# Reading a nanobody interface on a DUF3805 protein, variant by variant

The target was a DUF3805 domain-containing protein from Pseudomonadota, possibly just one domain of it: MNIIETDFWCLMLPPEWSAEEEEGSVLITDQDGIGELAITTLVREPDGAPETSLLDIAQSESPEVSSWAAATFGDFLGVTGEFTEEGAVLQEWYLSHGVALLYCTYACDVEDAGMDMPAVEEILGTLVPGDALLVD

The starting binder was a 118-residue nanobody: EVQLVESGGGLVQPGGSLTLSCAASGSFFLLMRMAWYRQAPGKKRELVAGISVRGNTEYMDSVKGRFTISRDNAKNSVYLQMNSLRAEDTAVYYCAAKGPGKWGREYWGQGTLVTVSS

Here is the predicted structure of the unmutated complex.
């Protein structure tokens, strides 16, 4: 088990899965390379901006998704939906805890759709808040 | 969804200068690698300049020292300053954005025409 730690979240990877950082995003793949789980962290400034709901953000940023469902991974709560584009299937999650918004995607070729989803959901199920979110 | 709108194209004489702008909509501009591409008639579209999320830049060889890409995250905008323009710089210039990873979402503007001619 590999532990991936960021300022805002941590998770655990099975031995055959690995992570690579790309300019503020964490890219997670298994040895087979069938698809890619990407986790990107946005930090909302606490200086009085009105809160926009995760559903509103998701609908605005991902209009290709026809319906959204609730998603929960530990203390991270939000919505999930999927769409297909140019032969790829994309599952999206908009999750939040405190000031952190996690934009997560799992993408693969359409011929592999669903193959890794149980493993991806198990990985996301290990999400915990990072040290930057453990404030009073 | 991200929408990209280019502006600033036009007719300019050889040796002149022009600034292209690309305005982006949406909440996720800060997560995007940004780039300018161009396509001259009868040629393949080519990368002109790119700027990463953290501000690292890259340029095609023929524009190094003449073109400068920059981004203003507060205005959700990307710029291409083009100096010492040449006839071979004539093309439609496209703003592009790409999210992280192999399947990062990719967005393109409609393009703005730059003509370098006497």
């Amino acid at each position: 088990m590999n532990i991936i730690e960021t300022d805002f979240w941590c998770l655990m990877l099975p031995p055959e899965w690995s992570a690579e950082e790309e300019e503020g995003s964490v890219l997670i793949t298994d040895q087979d390379g069938i698809g890619e789980l990407a986790i990107t962290t946005l930090v909302r400034e606490p200086d009085g901006a009105p809160e926009t709901s995760l559903l509103d953000i998701a609908q605005s940023e991902s209009p290709e998704v026809s319906s959204w469902a609730a998603a929960t991974f530990g203390d991270f709560l939000g919505v999930t939906g999927e769409f297909t584009e140019e032969g790829a299937v994309l599952q999206e999650w908009y999750l939040s805890h405190g000031v952190a918004l996690l934009y997560c995607t799992y993408a693969c070729d359409v011929e592999d759709a669903g193959m890794d989803m149980p493993a991806v959901e198990e990985i996301l199920g290990t999400l915990v808040p990072g040290d930057a979110l453990l404030v009073d | 969804e991200v929408q990209l709108v280019e502006s600033g194209g036009g007719l300019v004489q050889p040796g002149g200068s022009l600034t292209l702008s690309c305005a982006a909509s949406g909440s996720f501009f800060l997560l995007m690698r940004m780039a300018w591409y161009r396509q001259a008639p009868g040629k393949k579209r080519e990368l002109v300049a790119g700027i990463s999320v953290r501000g690292n830049t890259e340029y095609m060889d023929s524009v190094k020292g003449r073109f400068t890409i920059s981004r203003d995250n507060a205005k959700n905008s990307v710029y291409l300053q083009m100096n010492s323009l040449r006839a071979e710089d004539t093309a439609v210039y496209y703003c592009a954005a790409k999210g992280p990873g192999k399947w990062g979402r990719e967005y393109w503007g409609q393009g703005t025409l730059v003509t370098v001619s006497s």

Residues are numbered sequentially along each chain, not by an antibody scheme. All structures and outcomes were computed rather than measured, so read every binding effect as a prediction.

The site combined acidic patches with nonpolar strand surfaces. The binder's first complementarity-determining loop, CDR1, lay against target Thr40, Leu42, Tyr94 and Tyr103, beside a helix carrying Glu61. CDR2 faced the target's acidic stretch from Glu21 to Glu23. CDR3 reached target Ser25, a patch formed by Gly35, Glu36, Ala107 and Cys108, and another around Glu64 and Phe83.

Each variant was made from the best design so far, the incumbent, and compared with it. All mutations were in the binder.

## 1. Arg105→Met

In the models, Arg105→Met in CDR3 appeared to compromise binding. The arginine had formed a salt bridge with target Glu64 and rested against Phe83. Methionine kept a long, flexible chain without the charge, and the variant could not be placed reliably on the target. Lost charge pairing was a plausible cause. The starting design remained the incumbent.

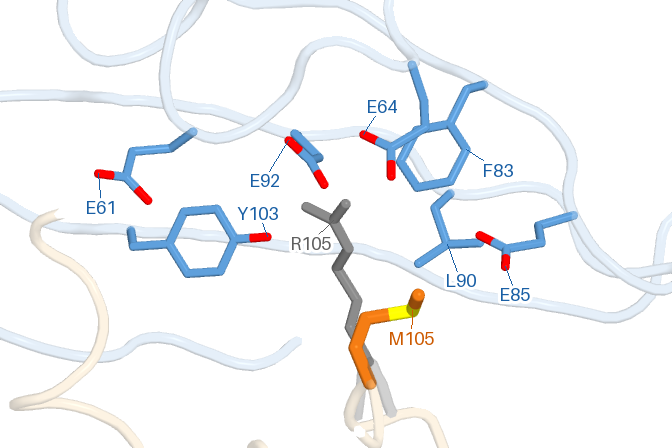
Arg105→Met near target Glu64, Phe83 and Glu92, with the old side chain gray, the new one orange and target residues blue. Each close-up shows one of several predicted models, with close polar atoms joined by dashes; the text counts only contacts that most of the models share.

## 2. Leu31→Ile

With Leu31→Ile in CDR1, the binder was predicted to bind more avidly. Leucine had touched target Thr40 and Leu42, whereas isoleucine touched Thr40 and Tyr103. The two side chains are the same size, but isoleucine branches closer to the backbone, a shape that may have suited this strand surface better. This variant became the incumbent.

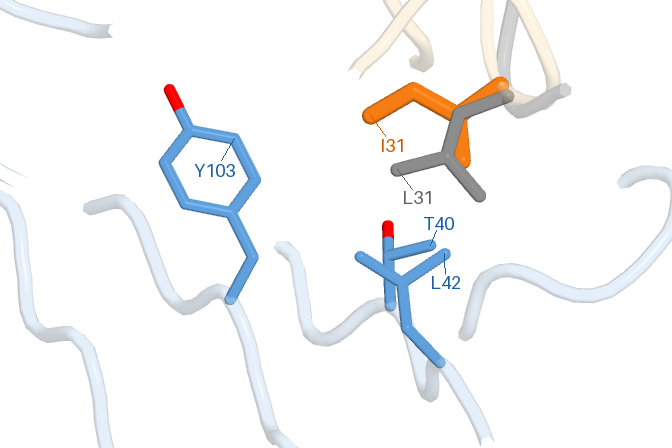
Leu31→Ile beside target Thr40, Leu42 and Tyr103.

## 3. Arg105→Trp

After Arg105→Trp, the binder showed a large loss in predicted affinity. In the incumbent, this CDR3 arginine paired with target Glu64 and Glu92, hydrogen-bonded to the Glu61 backbone and leaned on Phe83. The variant had no dependable modeled pose, but a bulky, uncharged ring was probably a poor partner for those carboxylates. Arginine stayed.

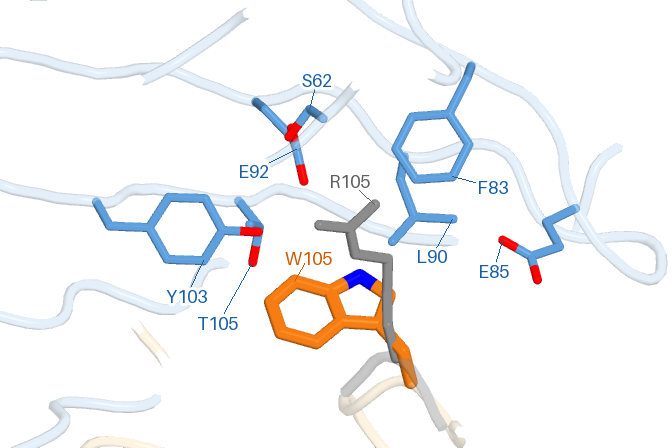
Arg105→Trp laid onto the incumbent's pose, near target Phe83, Glu85, Leu90 and Glu92.

## 4. Val53→Tyr

Val53→Tyr in CDR2 was worth a look, because it impaired modeled binding. Valine had made a backbone hydrogen bond to target Glu23, while tyrosine lay against Gly24 instead. Elsewhere, binder Phe28 gained contact with target Leu101, and binder Glu1 lost a backbone hydrogen bond with target Glu61. The larger ring may have shifted how the binder sat. The mutation was dropped.

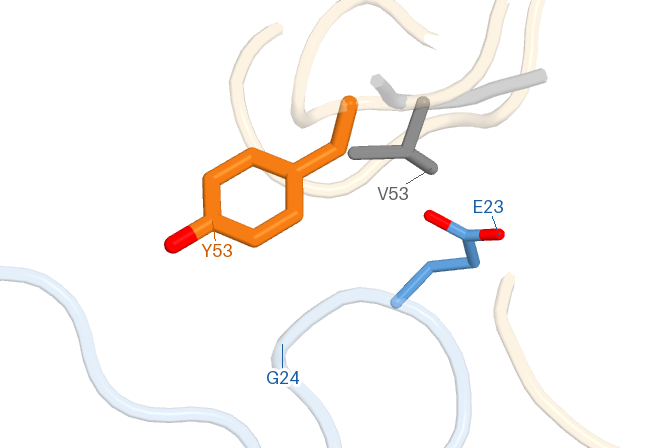
Val53→Tyr beside target Glu23 and Gly24.

## 5. Arg54→Leu

By the calculations, Arg54→Leu in CDR2 appeared to weaken binding. Arginine had rested on target Glu23 and made a backbone hydrogen bond to it, and leucine kept only the packing. A branched, greasy side chain may have been a poor neighbor for this acidic stretch, which would favor water or polar groups. The incumbent was unchanged.

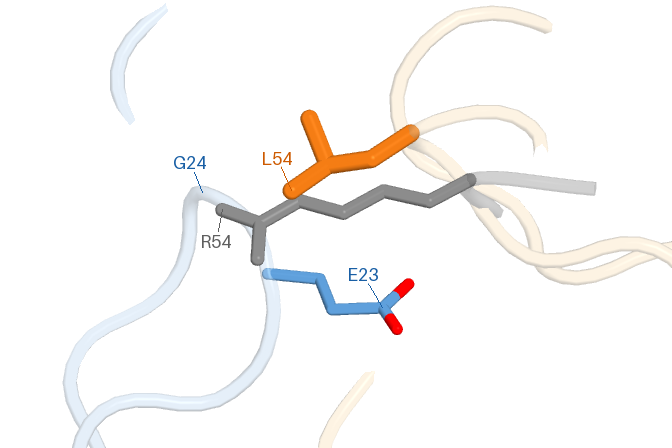
Arg54→Leu beside target Glu23 and Gly24.

## 6. Trp103→Phe

With Trp103→Phe in CDR3, the binder was expected to bind less avidly. Tryptophan had covered target Glu36, Ala107 and Cys108. Phenylalanine reached these and Ala88 too, so the list of partners did not explain the loss. Perhaps the smaller ring filled the patch less completely. Tryptophan was retained.

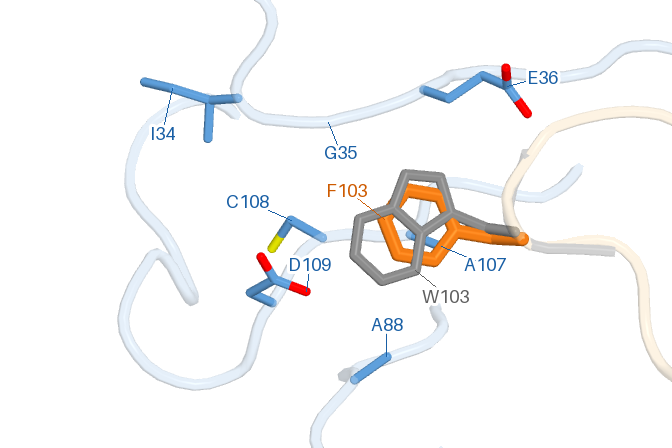
Trp103→Phe among target Glu36, Ala88, Ala107 and Cys108.

## 7. Ser52→Thr and Gly101→Pro

After Ser52→Thr in CDR2 and Gly101→Pro in CDR3, predicted affinity fell far below the incumbent's. The serine had hydrogen-bonded to target Glu23, and the glycine backbone to target Glu22. No trustworthy arrangement emerged for the variant. Proline lacks an amide hydrogen and restricts the backbone, while threonine adds a methyl beside the hydroxyl. Either could have done harm, and neither was kept.

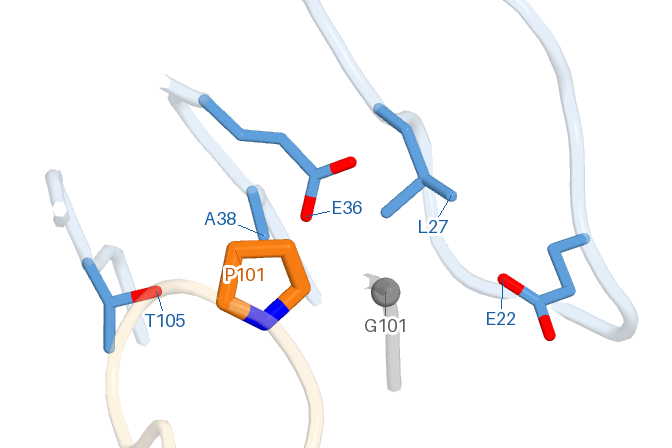
Gly101→Pro laid onto the incumbent's pose, near target Glu22, Leu27 and Glu36.

## 8. Phe28→Leu

Phe28→Leu in CDR1 deserved attention, because it improved predicted binding. Phenylalanine had contacted target Leu42, Glu61, Tyr94 and Tyr103. Leucine kept only Glu61 and Tyr103, but binder Leu30 now reached target Leu42. Hydrogen bonds from binder Ser27 to target Glu61 and from binder Val53 to target Glu23 were lost.

The contacts alone did not account for the gain, though a smaller side chain may have let the loop settle more comfortably. The new incumbent carried Leu28 and Ile31.

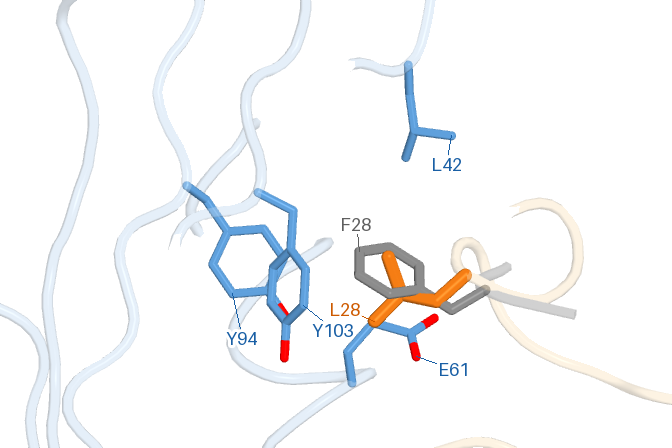
Phe28→Leu among target Leu42, Glu61, Tyr94 and Tyr103.

## 9. Pro100→Thr

In the models, Pro100→Thr in CDR3 appeared to compromise binding severely. Proline had simply rested on target Ser25. Threonine kept that contact, added a hydrogen bond to it and touched target Glu22 and Glu23. Binder Arg33 and Val53 gained contacts with target Glu23, while binder Arg54 lost its hold there. Proline's value may have been in shaping the loop, which extra contacts could not replace. It stayed.

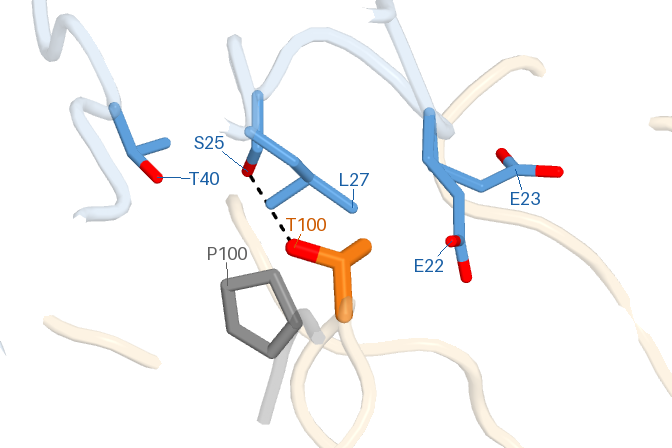
Pro100→Thr near target Glu22, Glu23 and Ser25.

## 10. Pro100→Gln

With Pro100→Gln, the binder was predicted to bind far less avidly. Like threonine, glutamine reached beyond target Ser25 to Glu22 and Glu23. Similar results from differently shaped polar residues supported the inference that CDR3 benefited from proline's compact, rigid ring. The incumbent stood.

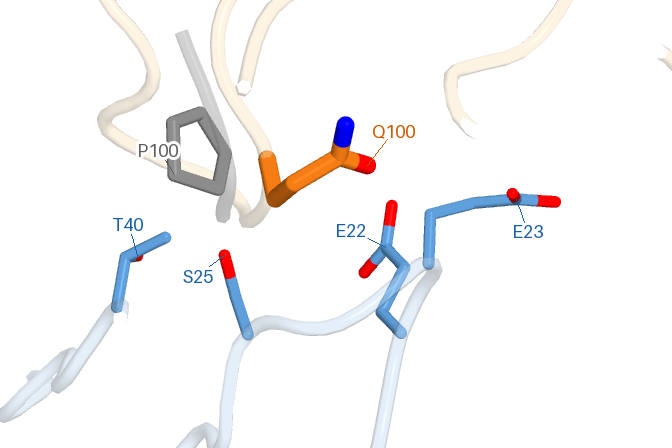
Pro100→Gln near target Glu22, Glu23, Ser25 and Thr40.

## 11. Arg54→Gly

After Arg54→Gly in CDR2, the binder showed rough parity with the incumbent in computed affinity. Glycine gave up a salt bridge with target Glu21 and packing against Glu23. It kept the backbone hydrogen bond to target Glu23, and binder Val53 regained its own.

The charge thus seemed dispensable. Leucine, tried in an earlier incumbent, may have suffered instead from nonpolar bulk or the lost backbone bond. Glycine was not adopted.

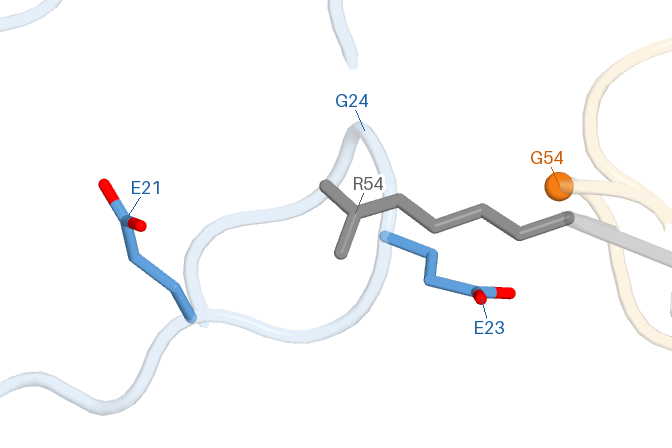
Arg54→Gly beside target Glu21, Glu23 and Gly24.

## 12. Arg105→Lys

Arg105→Lys in CDR3 was worth a look, because it hardly moved predicted binding. Lysine preserved the hydrogen bond to target Ser62, the salt bridge with Glu64 and the contact with Phe83. It paired with target Glu92 instead of Glu85 and lost the bond to the Glu61 backbone. Set beside methionine and tryptophan, this suggested that positive charge was what mattered. The incumbent kept arginine.

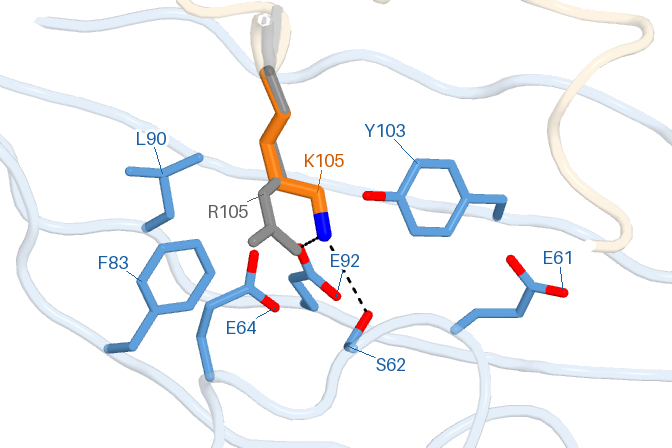
Arg105→Lys among target Ser62, Glu64, Phe83 and Glu92.

## 13. Ser27→Ile and Val53→Pro

By the calculations, Ser27→Ile in CDR1 and Val53→Pro in CDR2 together appeared to boost binding. Isoleucine retained serine's packing and backbone hydrogen bond with target Glu61 and added nonpolar contact with Leu42 and Ile57. Proline lay against target Glu23, as valine had. Binder Arg105 gained contact with target Leu90, while binder Arg54 lost its backbone bond to target Glu23.

Better hydrophobic burial, a stiffer CDR2 or both could have been responsible, since neither mutation was tested alone. Both passed into the new incumbent.

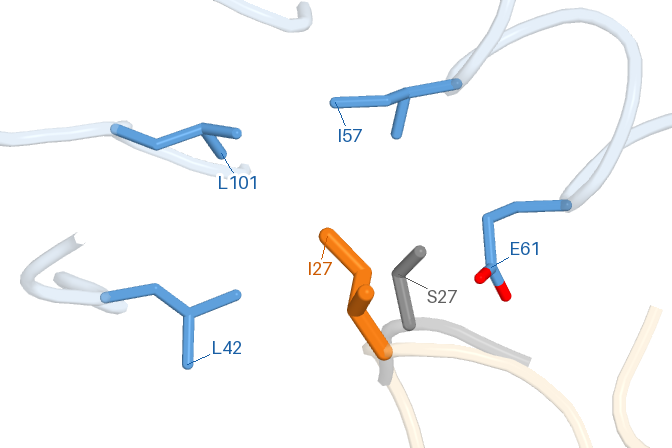
Ser27→Ile among target Leu42, Ile57, Glu61 and Leu101.

## 14. Ile27→Leu

With Ile27→Leu in CDR1, the binder was expected to bind much as before. Leucine still met target Leu42 and Ile57 and kept the backbone bond to Glu61, although it no longer packed against that residue. Binder Leu28 gained a backbone bond to target Glu61. Branching seemed to matter little here, and isoleucine stayed.

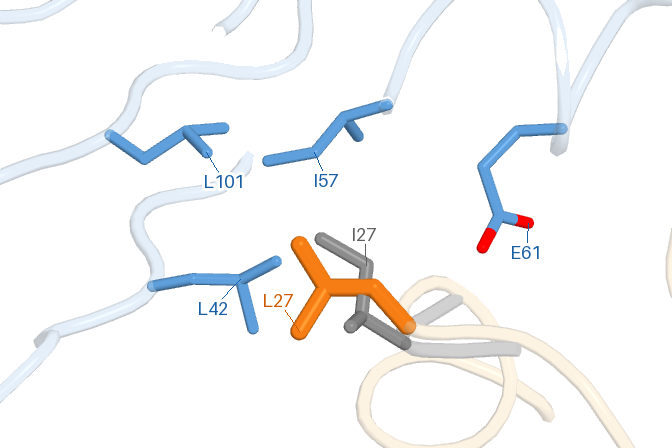
Ile27→Leu beside target Leu42, Ile57 and Glu61.

## 15. Leu28→Phe and Arg54→Ser

After Leu28→Phe in CDR1 and Arg54→Ser in CDR2, the binder showed a large loss in modeled affinity. Phenylalanine regained target Leu42 and Tyr94 and added a backbone bond to Glu61. Serine hydrogen-bonded to target Glu23, replacing arginine's packing there and its salt bridge with Glu21. In the binder's framework, Glu1 lost its backbone bonds with target Ser60 and Glu61 and its contact with Pro63.

Earlier results cast suspicion on phenylalanine, but this pair could not separate the effects. Both mutations were discarded.

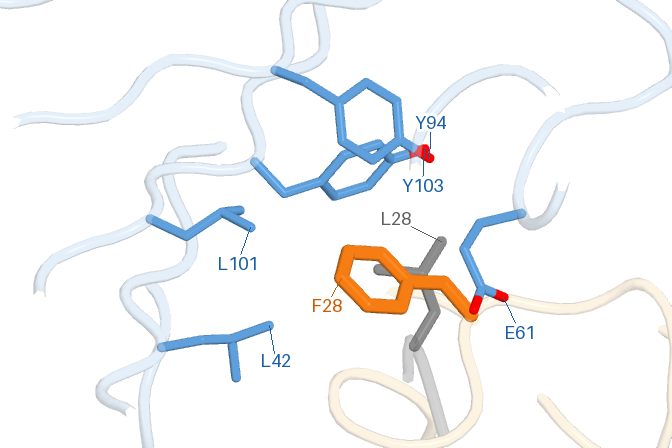
Leu28→Phe among target Leu42, Glu61, Tyr94 and Tyr103.

## 16. Ile27→Tyr

Ile27→Tyr in CDR1 deserved attention, because it left predicted binding about level. Tyrosine kept the interactions with target Ile57 and Glu61 and traded Leu42 for Thr52 and Ser60. Binder Arg105 exchanged contact with target Leu90 for a hydrogen bond to Ser62, and binder Glu1 lost its backbone bond with target Glu61. The position apparently had room for a ring, but the incumbent kept isoleucine.

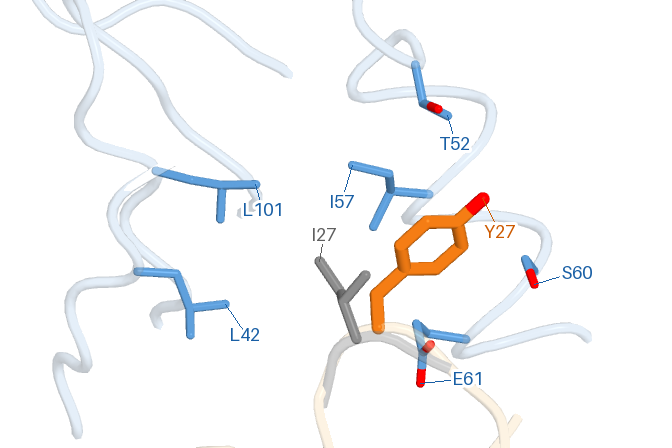
Ile27→Tyr near target Thr52, Ile57, Ser60 and Glu61.

## 17. Pro53→Tyr and Trp103→Tyr

In the models, Pro53→Tyr in CDR2 with Trp103→Tyr in CDR3 appeared to weaken binding greatly. Binder Tyr53 kept proline's contact with target Glu23 and added Gly24. Binder Tyr103 kept target Glu36, Ala107 and Cys108, swapped Gly35 for Ala88 and hydrogen-bonded to Asp109. These contacts did not explain the drop. Tyrosine at 53 and a smaller ring at 103 had each fared worse before, so both may have contributed. Neither was kept.

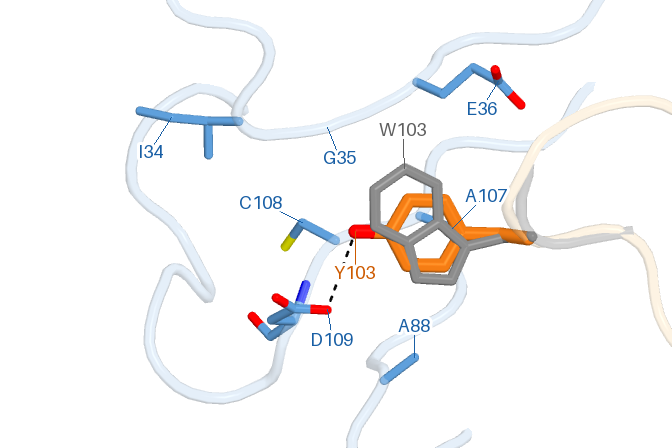
Trp103→Tyr among target Glu36, Ala88, Ala107, Cys108 and Asp109.

## The final design and what the target favored

The best design was variant 13: EVQLVESGGGLVQPGGSLTLSCAASGILFLIMRMAWYRQAPGKKRELVAGISPRGNTEYMDSVKGRFTISRDNAKNSVYLQMNSLRAEDTAVYYCAAKGPGKWGREYWGQGTLVTVSS

It carried Ser27→Ile, Phe28→Leu, Leu31→Ile and Val53→Pro. It was predicted to bind far better than the start, and its interface was modeled with confidence.

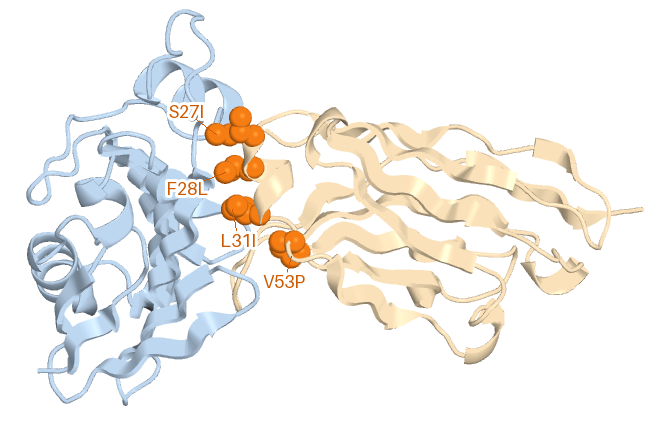
The final complex, with the target pale blue, the binder pale orange and side chains that differ from the start as orange spheres.

In CDR1, the predictions favored well-fitted hydrophobic side chains against target Thr40, Leu42, Ile57 and Tyr103. That meant leucine over phenylalanine at binder position 28 and isoleucine over leucine at 31, while 27 accepted isoleucine, leucine or tyrosine.

In CDR3, they favored proline at 100 against target Ser25, tryptophan at 103 over target Glu36, Ala107 and Cys108, and arginine or lysine at 105 beside target Glu64 and Phe83. In CDR2, they favored a compact valine or proline at 53 against target Glu23 and accepted arginine or glycine at 54. Binder Glu1, Ser52, Asn56 and Lys102 supplied hydrogen bonds in the final model, but none was tested alone.

The predictions argued against uncharged replacements at binder position 105, polar substitutes for proline at 100, smaller rings at 103, tyrosine at 53, leucine at 54, and Thr52 combined with Pro101. Several variants that touched more of the target fared worse, so fit, loop shape and well-placed charge seemed better guides than added contacts.